# Mutating a nanobody against a DUF2249 domain-containing protein

The target was a DUF2249 domain-containing protein from *Fervidicoccus fontis*.

Target sequence: MSSSSCKEKEIVIEDVSKCTEHPFTLLIEKMECANENGEIFAVTVPSGTVPFNLLLDYANKYNVLIDVKPENDKIKYIIIPKKRSNKF

Starting nanobody, numbered sequentially along the chain: QVQLQESGGGLVQPGGSLRLSCAASGSINDSDIVGWYRQAPGKQREPVAISYNTGSTYYAEPVKGRFTISRDNAQNKVYLQMNSLKPEDTAVYYCWLFNVDRFEPSWGQGTQVTVSS

Predicted structure:
Amino acid sequence: MSSSSCKEKEIVIEDVSKCTEHPFTLLIEKMECANENGEIFAVTVPSGTVPFNLLLDYANKYNVLIDVKPENDKIKYIIIPKKRSNKF
Amino acid sequence: QVQLQESGGGLVQPGGSLRLSCAASGSINDSDIVGWYRQAPGKQREPVAISYNTGSTYYAEPVKGRFTISRDNAQNKVYLQMNSLKPEDTAVYYCWLFNVDRFEPSWGQGTQVTVSS
Repeated sequence: MSSSSCKEKEIVIEDVSKCTEHPFTLLIEKMECANENGEIFAVTVPSGTVPFNLLLDYANKYNVLIDVKPENDKIKYIIIPKKRSNKF
Repeated sequence: QVQLQESGGGLVQPGGSLRLSCAASGSINDSDIVGWYRQAPGKQREPVAISYNTGSTYYAEPVKGRFTISRDNAQNKVYLQMNSLKPEDTAVYYCWLFNVDRFEPSWGQGTQVTVSS
């Protein structure tokens, strides 16, 4: 079951102070989307926003893999489902 | 989009080895994620080994210690060394590349690996 929140595959958060929802919650939602839909998602947040060890615990829970790409003062988290959709 | 071509599949006895190769039609960037997936009959396509853009790797639990992924970005190649093969490794193996900058995956056509006595 997809929701409208699973339509945005790439999200960039420039300023955490302006978010109504913590970026960590958003990452968890995208992990759920990736696992359910078999699609890759990416969330880019300022460095230091997300405790990475906790993120890995949730990635295991939601059966996804997480890759990390540093981008200056931000980090792009790439969420890769273990099960893949045929929708490419 | 990059085109991927696998080779090195075939029939092998249990305990044997195979080396899969994947040639990319374009550049493999250091930031790209590359890997191998497999699909056994009646199952979903699943990751076997992934080489992340940071240089670290993922291996599926059933293949840990037996399979090794390597990449040669200068020659646009990805490899999967498969040792101590078991009948349950029988599957079609797919090369996979994810271009992080373009947010685009690419899949190979697949190569059959059959482990049988």

All structures and binding effects described here were computed, not measured.

## Step 1: p.Asn53Tyr

The p.Asn53Tyr change was predicted to hurt binding severely. In the binder's CDR2, Asn53 had hydrogen-bonded to target Asp67 through both backbone and side chain. The tyrosine variant could not be placed reliably on the target, perhaps because a bulky ring could not replace a small amide. The starting design remained the running best.

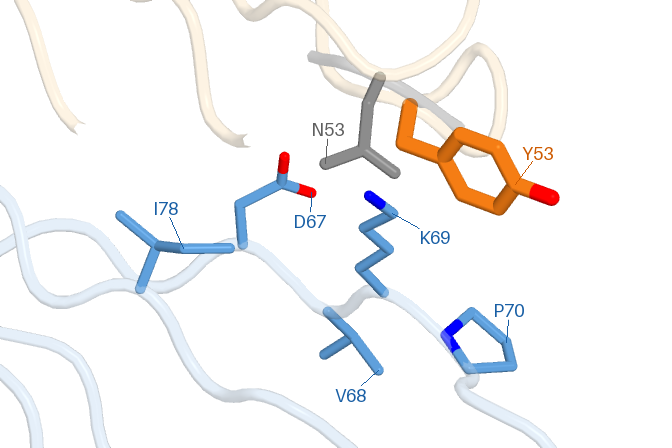
The p.Asn53Tyr site, with the old side chain in gray, the new one in orange, and target residues including Asp67, Val68 and Lys69 in blue. Only one of the repeated predictions is pictured each time, with dashes for its possible hydrogen bonds; only those that persist from model to model count as bonds in the text.

## Step 2: p.Ile50Val

In the p.Ile50Val variant, the binder's predicted hold on the target was essentially unchanged. Both side chains at this CDR2 position only grazed target Leu65, so losing a carbon probably cost little. Ile50 was retained.

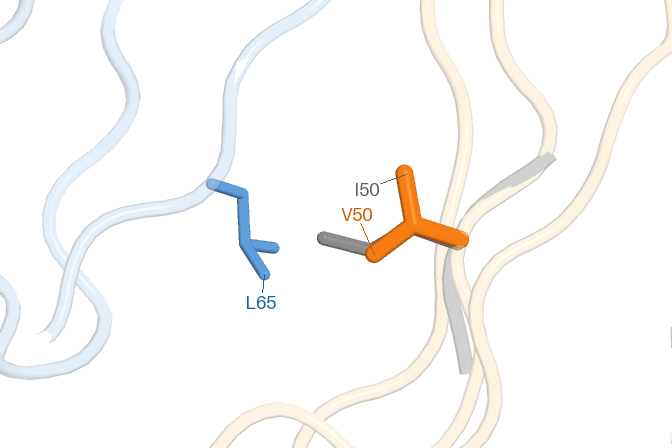
The p.Ile50Val mutation beside target Leu65.

## Step 3: p.Ile33Phe

With p.Ile33Phe, binding was expected to be badly compromised. Ile33, in CDR1, had rested against target Asp67, Ile78 and Ile80, whereas the variant yielded no dependable binding arrangement. Phenylalanine is also hydrophobic, but its ring may have been too large for this space. The mutation was discarded.

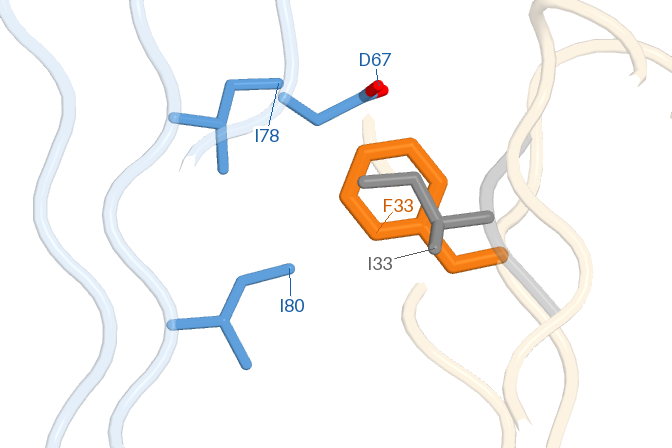
The p.Ile33Phe mutation with target Asp67, Ile78 and Ile80.

## Step 4: p.Tyr52Phe

The predicted affinity of the p.Tyr52Phe variant came out ahead of the running best. Tyr52, in CDR2, had lain against target Asp67; phenylalanine kept that contact and also met Leu65 and Ile80. Elsewhere, binder Asn53 gained a hydrogen bond to the backbone of target Val68, and binder Phe98 reached target Ile78.

Removing the hydroxyl plausibly let the ring settle among nonpolar side chains. This variant became the running best.

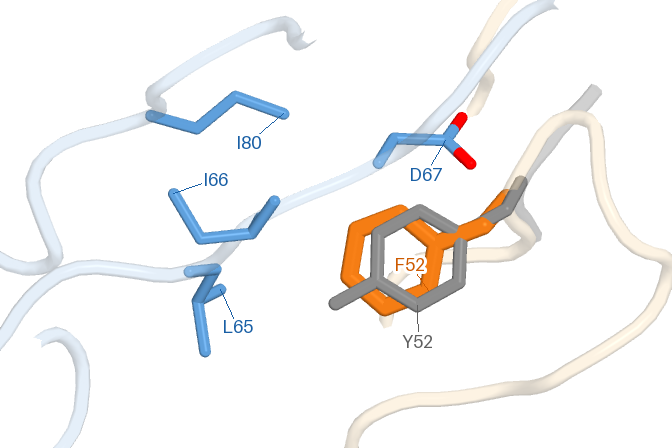
The p.Tyr52Phe mutation with target Leu65, Asp67 and Ile80.

## Step 5: p.Pro105Gln

Computationally, the binder carrying p.Pro105Gln bound more favorably than the running best. Pro105, in CDR3, had made no lasting contact, while glutamine hydrogen-bonded to target Arg84. An amide oxygen is a good acceptor for arginine, which probably explained the gain. The mutation joined p.Tyr52Phe in the running best.

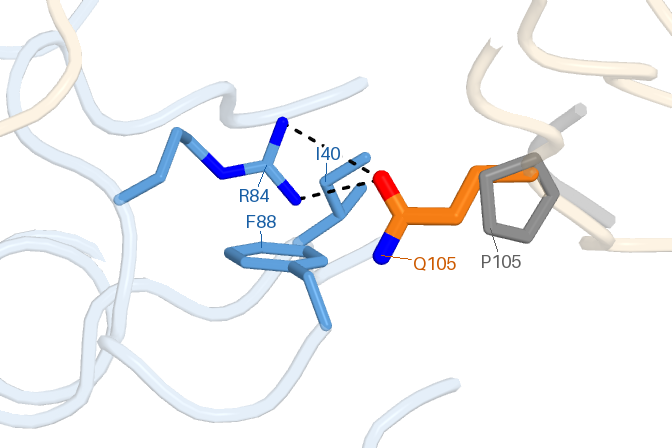
The p.Pro105Gln mutation with target Ile40, Arg84 and Phe88.

## Step 6: p.Gln105Lys

The p.Gln105Lys change greatly weakened predicted binding. In place of the hydrogen bond to target Arg84, lysine put a positive charge beside the positive arginine. The lost bond and the repulsion probably both contributed, and Gln105 stayed.

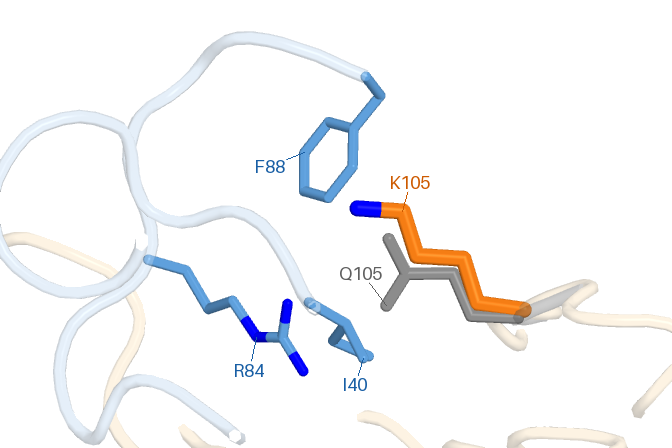
The p.Gln105Lys mutation with target Ile40, Arg84 and Phe88.

## Step 7: p.Tyr58Val

In the p.Tyr58Val variant, the modelled hold on the target was much weaker. Tyr58, in CDR2, had spanned target Leu65 and Lys82, but the short valine merely brushed Leu65. Binder Asn53 also lost its backbone hydrogen bond to target Asp67 and its bond to the Val68 backbone, suggesting that the disturbance spread along the loop. Tyr58 was kept.

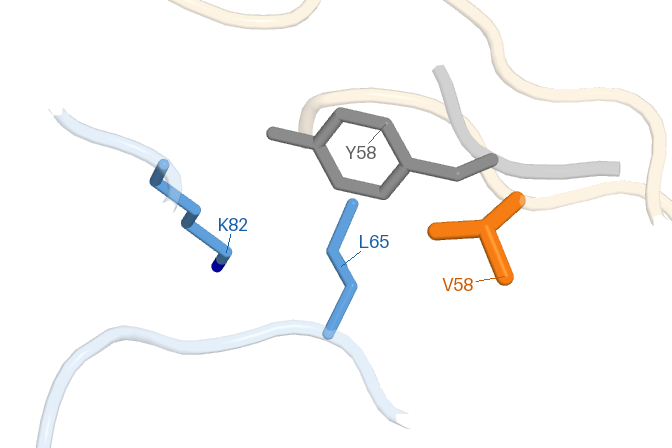
The p.Tyr58Val mutation with target Leu65 and Lys82.

## Step 8: p.Tyr58Gln

If p.Tyr58Gln were adopted, the prediction indicated, binding would be compromised. Glutamine, though longer than valine, also gave up target Lys82 and scarcely reached Leu65. A flexible polar chain seemed a poor substitute for a broad ring, and the running best was unchanged.

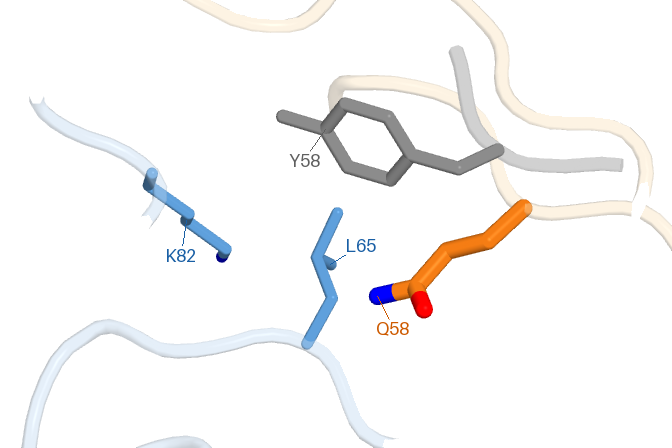
The p.Tyr58Gln mutation with target Leu65 and Lys82.

## Step 9: p.Phe103Val

The computed affinity of the p.Phe103Val variant fell far behind the running best. Phe103, in CDR3, had nestled among target Lys9, Glu10, Ile40, Phe41 and Ala42; valine touched only Glu10 and Ala42. Binder Val100 gained a contact with target Lys69 and a backbone hydrogen bond to Lys76, but these apparently could not make up for the missing ring. The mutation was dropped.

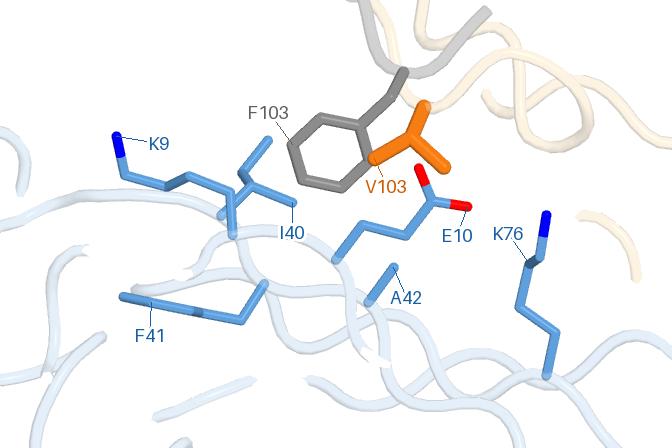
The p.Phe103Val mutation with target Lys9, Glu10, Ile40, Phe41, Ala42 and Lys76.

## Step 10: p.Phe103Leu

In the computation, the binder carrying p.Phe103Leu bound far less favorably than the running best. Leucine likewise kept only target Glu10 and Ala42, while binder Val100 again picked up target Lys69. Even this larger aliphatic group missed Lys9, Ile40 and Phe41, implying that ring shape mattered as well as hydrophobicity. Phe103 remained.

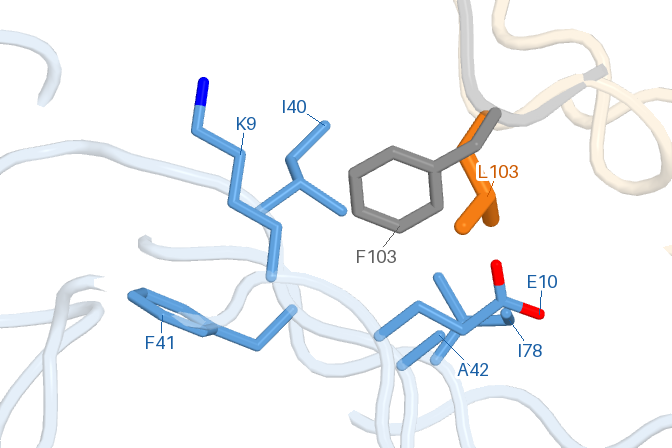
The p.Phe103Leu mutation with target Lys9, Glu10, Ile40, Phe41 and Ala42.

## Step 11: p.Ile33Leu

The p.Ile33Leu change was predicted to be neutral for binding. Leucine preserved the contacts with target Asp67 and Ile80 but lost Ile78. A branched side chain of the same size appeared acceptable here, although it offered no reason to replace Ile33.

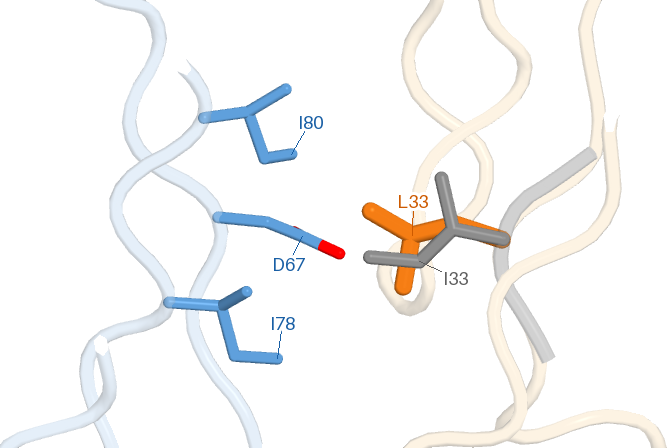
The p.Ile33Leu mutation with target Asp67, Ile78 and Ile80.

## Step 12: p.Phe103Arg

In the p.Phe103Arg variant, the expected hold on the target was far weaker. No trustworthy complex emerged, so the new contacts could not be read. A flexible, charged side chain probably suited the ring's site around target Ile40, Phe41 and Ala42 poorly. The running best stood.

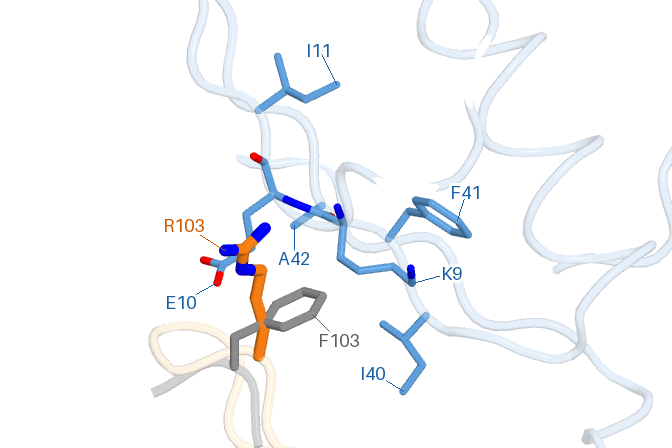
The p.Phe103Arg variant laid onto the earlier design's pose, with target Lys9, Glu10, Ile40, Phe41 and Ala42.

## Step 13: p.Phe98Met

Introducing p.Phe98Met was predicted to compromise binding. Phe98, in CDR3, had bridged target Ile40 and Ile78, whereas methionine held only Ile40. Binder Gln105 gained a contact with Ile40, but binder Trp96 lost target Ile80. The ring may have both covered this hydrophobic patch and supported its neighbor. Phe98 was retained.

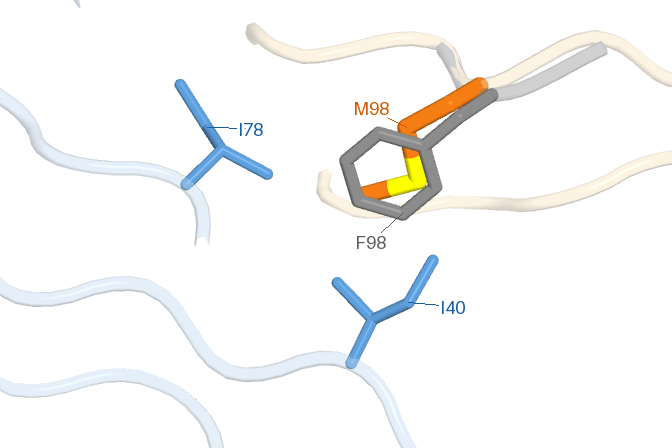
The p.Phe98Met mutation with target Ile40 and Ile78.

## Step 14: p.Asp101Glu

The modelled affinity of the p.Asp101Glu variant came out about even with the running best. Asp101, in CDR3, had formed a salt bridge with target Lys69 while lying near the like-charged Glu71. Glutamate made no persistent contact. The lost attraction and relieved repulsion may have cancelled, or the bridge may have been worth little. Asp101 stayed.

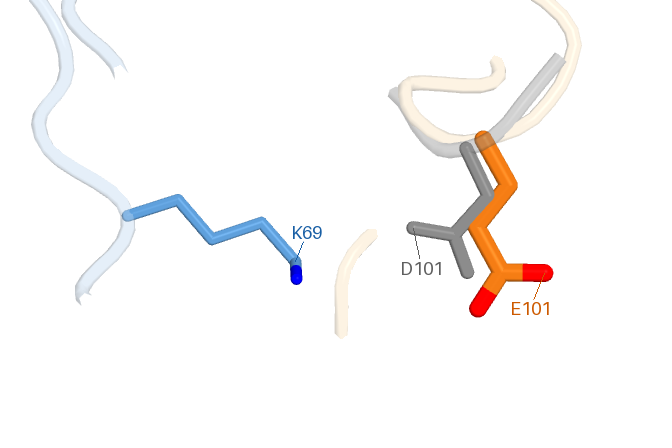
The p.Asp101Glu mutation beside target Lys69.

## Step 15: p.Tyr58Glu

Computationally, the binder carrying p.Tyr58Glu compared very unfavorably with the running best. Glutamate still leaned on target Leu65 but lost Lys82, forming no salt bridge despite its opposite charge. As with valine and glutamine, the loss suggested that the lysine was better engaged by a ring lying along it. The mutation was set aside.

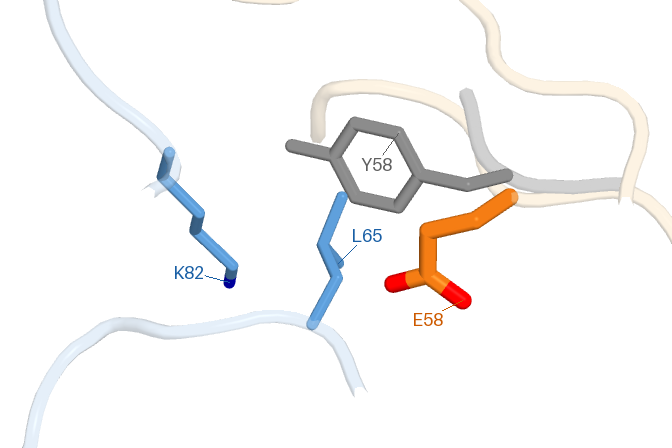
The p.Tyr58Glu mutation with target Leu65 and Lys82.

## Step 16: p.Trp96Asp

The p.Trp96Asp change hurt predicted binding. Trp96, in CDR3, had covered target Ile40 and Ile80; aspartate exchanged those contacts for a salt bridge with Arg84. Binder Phe52 picked up target Ile80, a contact that came and went between models, while binder Phe98 lost Ile78. The ion pair apparently did not repay the lost hydrophobic packing, and Trp96 was kept.

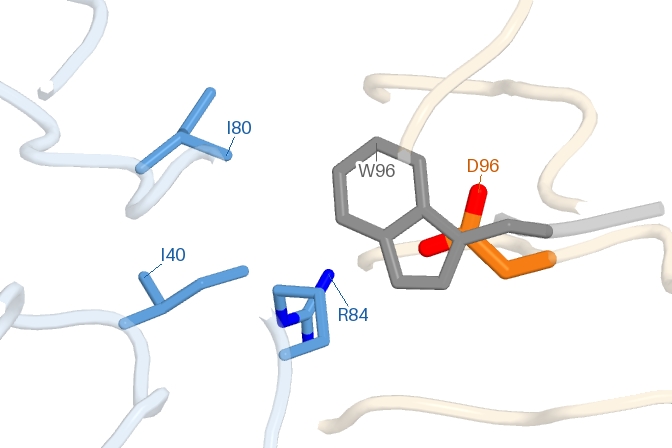
The p.Trp96Asp mutation with target Ile40, Ile80 and Arg84.

## Step 17: p.Thr54Asp

In the p.Thr54Asp variant, the computed hold on the target was weaker. Thr54, in CDR2, had only skimmed target Asp67 and Val68. Aspartate brought a negative charge close to Asp67, so repulsion was the likely cause: even a marginal position could carry a penalty. Thr54 remained.

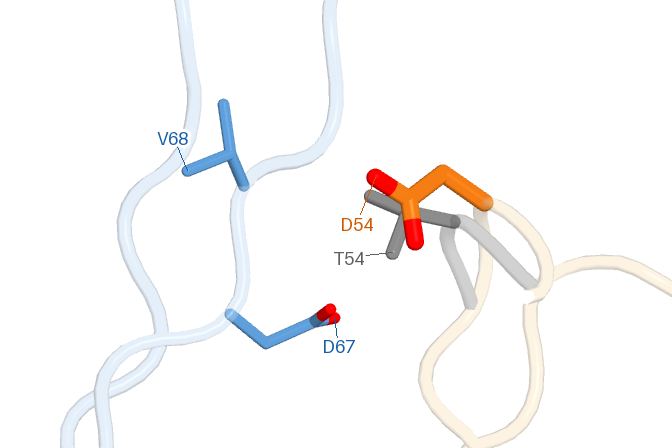
The p.Thr54Asp mutation with target Asp67 and Val68.

## Step 18: p.Ile33Met

Were p.Ile33Met made, predicted binding would be compromised. Methionine touched target Asp67, Ile78 and Ile80 just as isoleucine had, so the contacts did not explain the loss. Taken with the leucine and phenylalanine results, it hinted at a preference for a compact, branched side chain. The mutation was not carried forward.

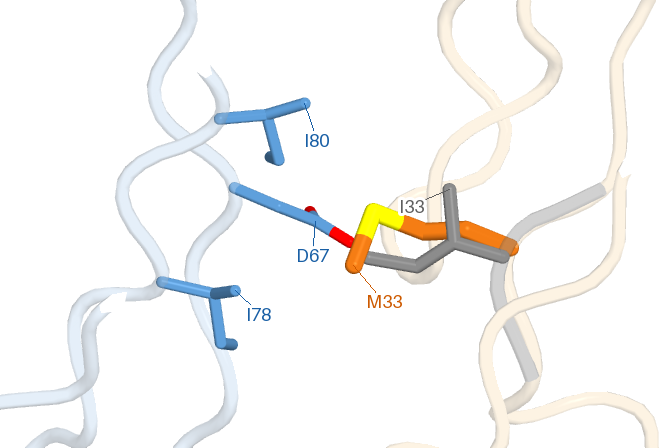
The p.Ile33Met mutation with target Asp67, Ile78 and Ile80.

## The final design: p.Tyr52Phe/p.Pro105Gln

The best design overall carried p.Tyr52Phe/p.Pro105Gln. It was predicted to bind far better than the starting nanobody, and its interface was modelled with confidence.

Final sequence: QVQLQESGGGLVQPGGSLRLSCAASGSINDSDIVGWYRQAPGKQREPVAISFNTGSTYYAEPVKGRFTISRDNAQNKVYLQMNSLKPEDTAVYYCWLFNVDRFEQSWGQGTQVTVSS

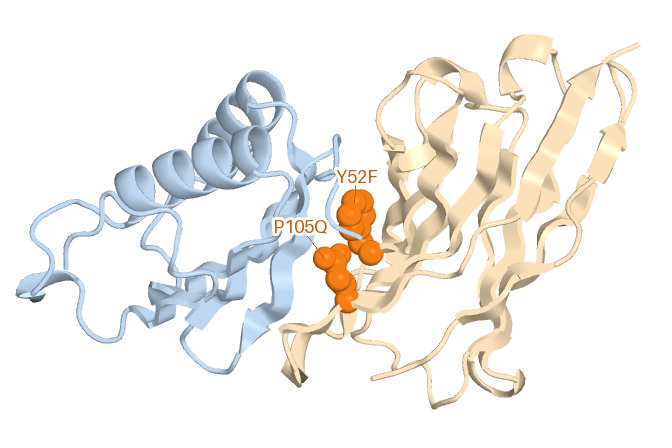
The whole final complex, with the target in pale blue, the binder in pale orange, and the p.Tyr52Phe/p.Pro105Gln side chains as orange spheres.

## What this target wants from a binder

The predictions favored broad nonpolar cover of the target's strands and the adjoining Ile40. On the binder, this meant Phe103 around target Phe41 and Ala42, Trp96 and Phe98 over Ile40, Ile78 and Ile80, and Tyr58 across Leu65 and Lys82. Position 52 did better with phenylalanine than tyrosine, and position 33 suited isoleucine or leucine.

The favored polar contacts used neutral amides: binder Asn53 with target Asp67 and the Val68 backbone, and binder Gln105 with target Arg84. Binder positions 50 and 101 tolerated conservative changes. Framework residues Tyr37, Gln44, Pro47 and Trp107 also met the target loop containing Lys82, Lys83, Arg84 and Phe88, though their importance went untested.

The predictions argued against bulky rings at binder positions 33 and 53, negative charge beside target Asp67, and positive charge beside Arg84. They also disfavored every nonaromatic replacement tried for an interface ring, even one that gained a salt bridge.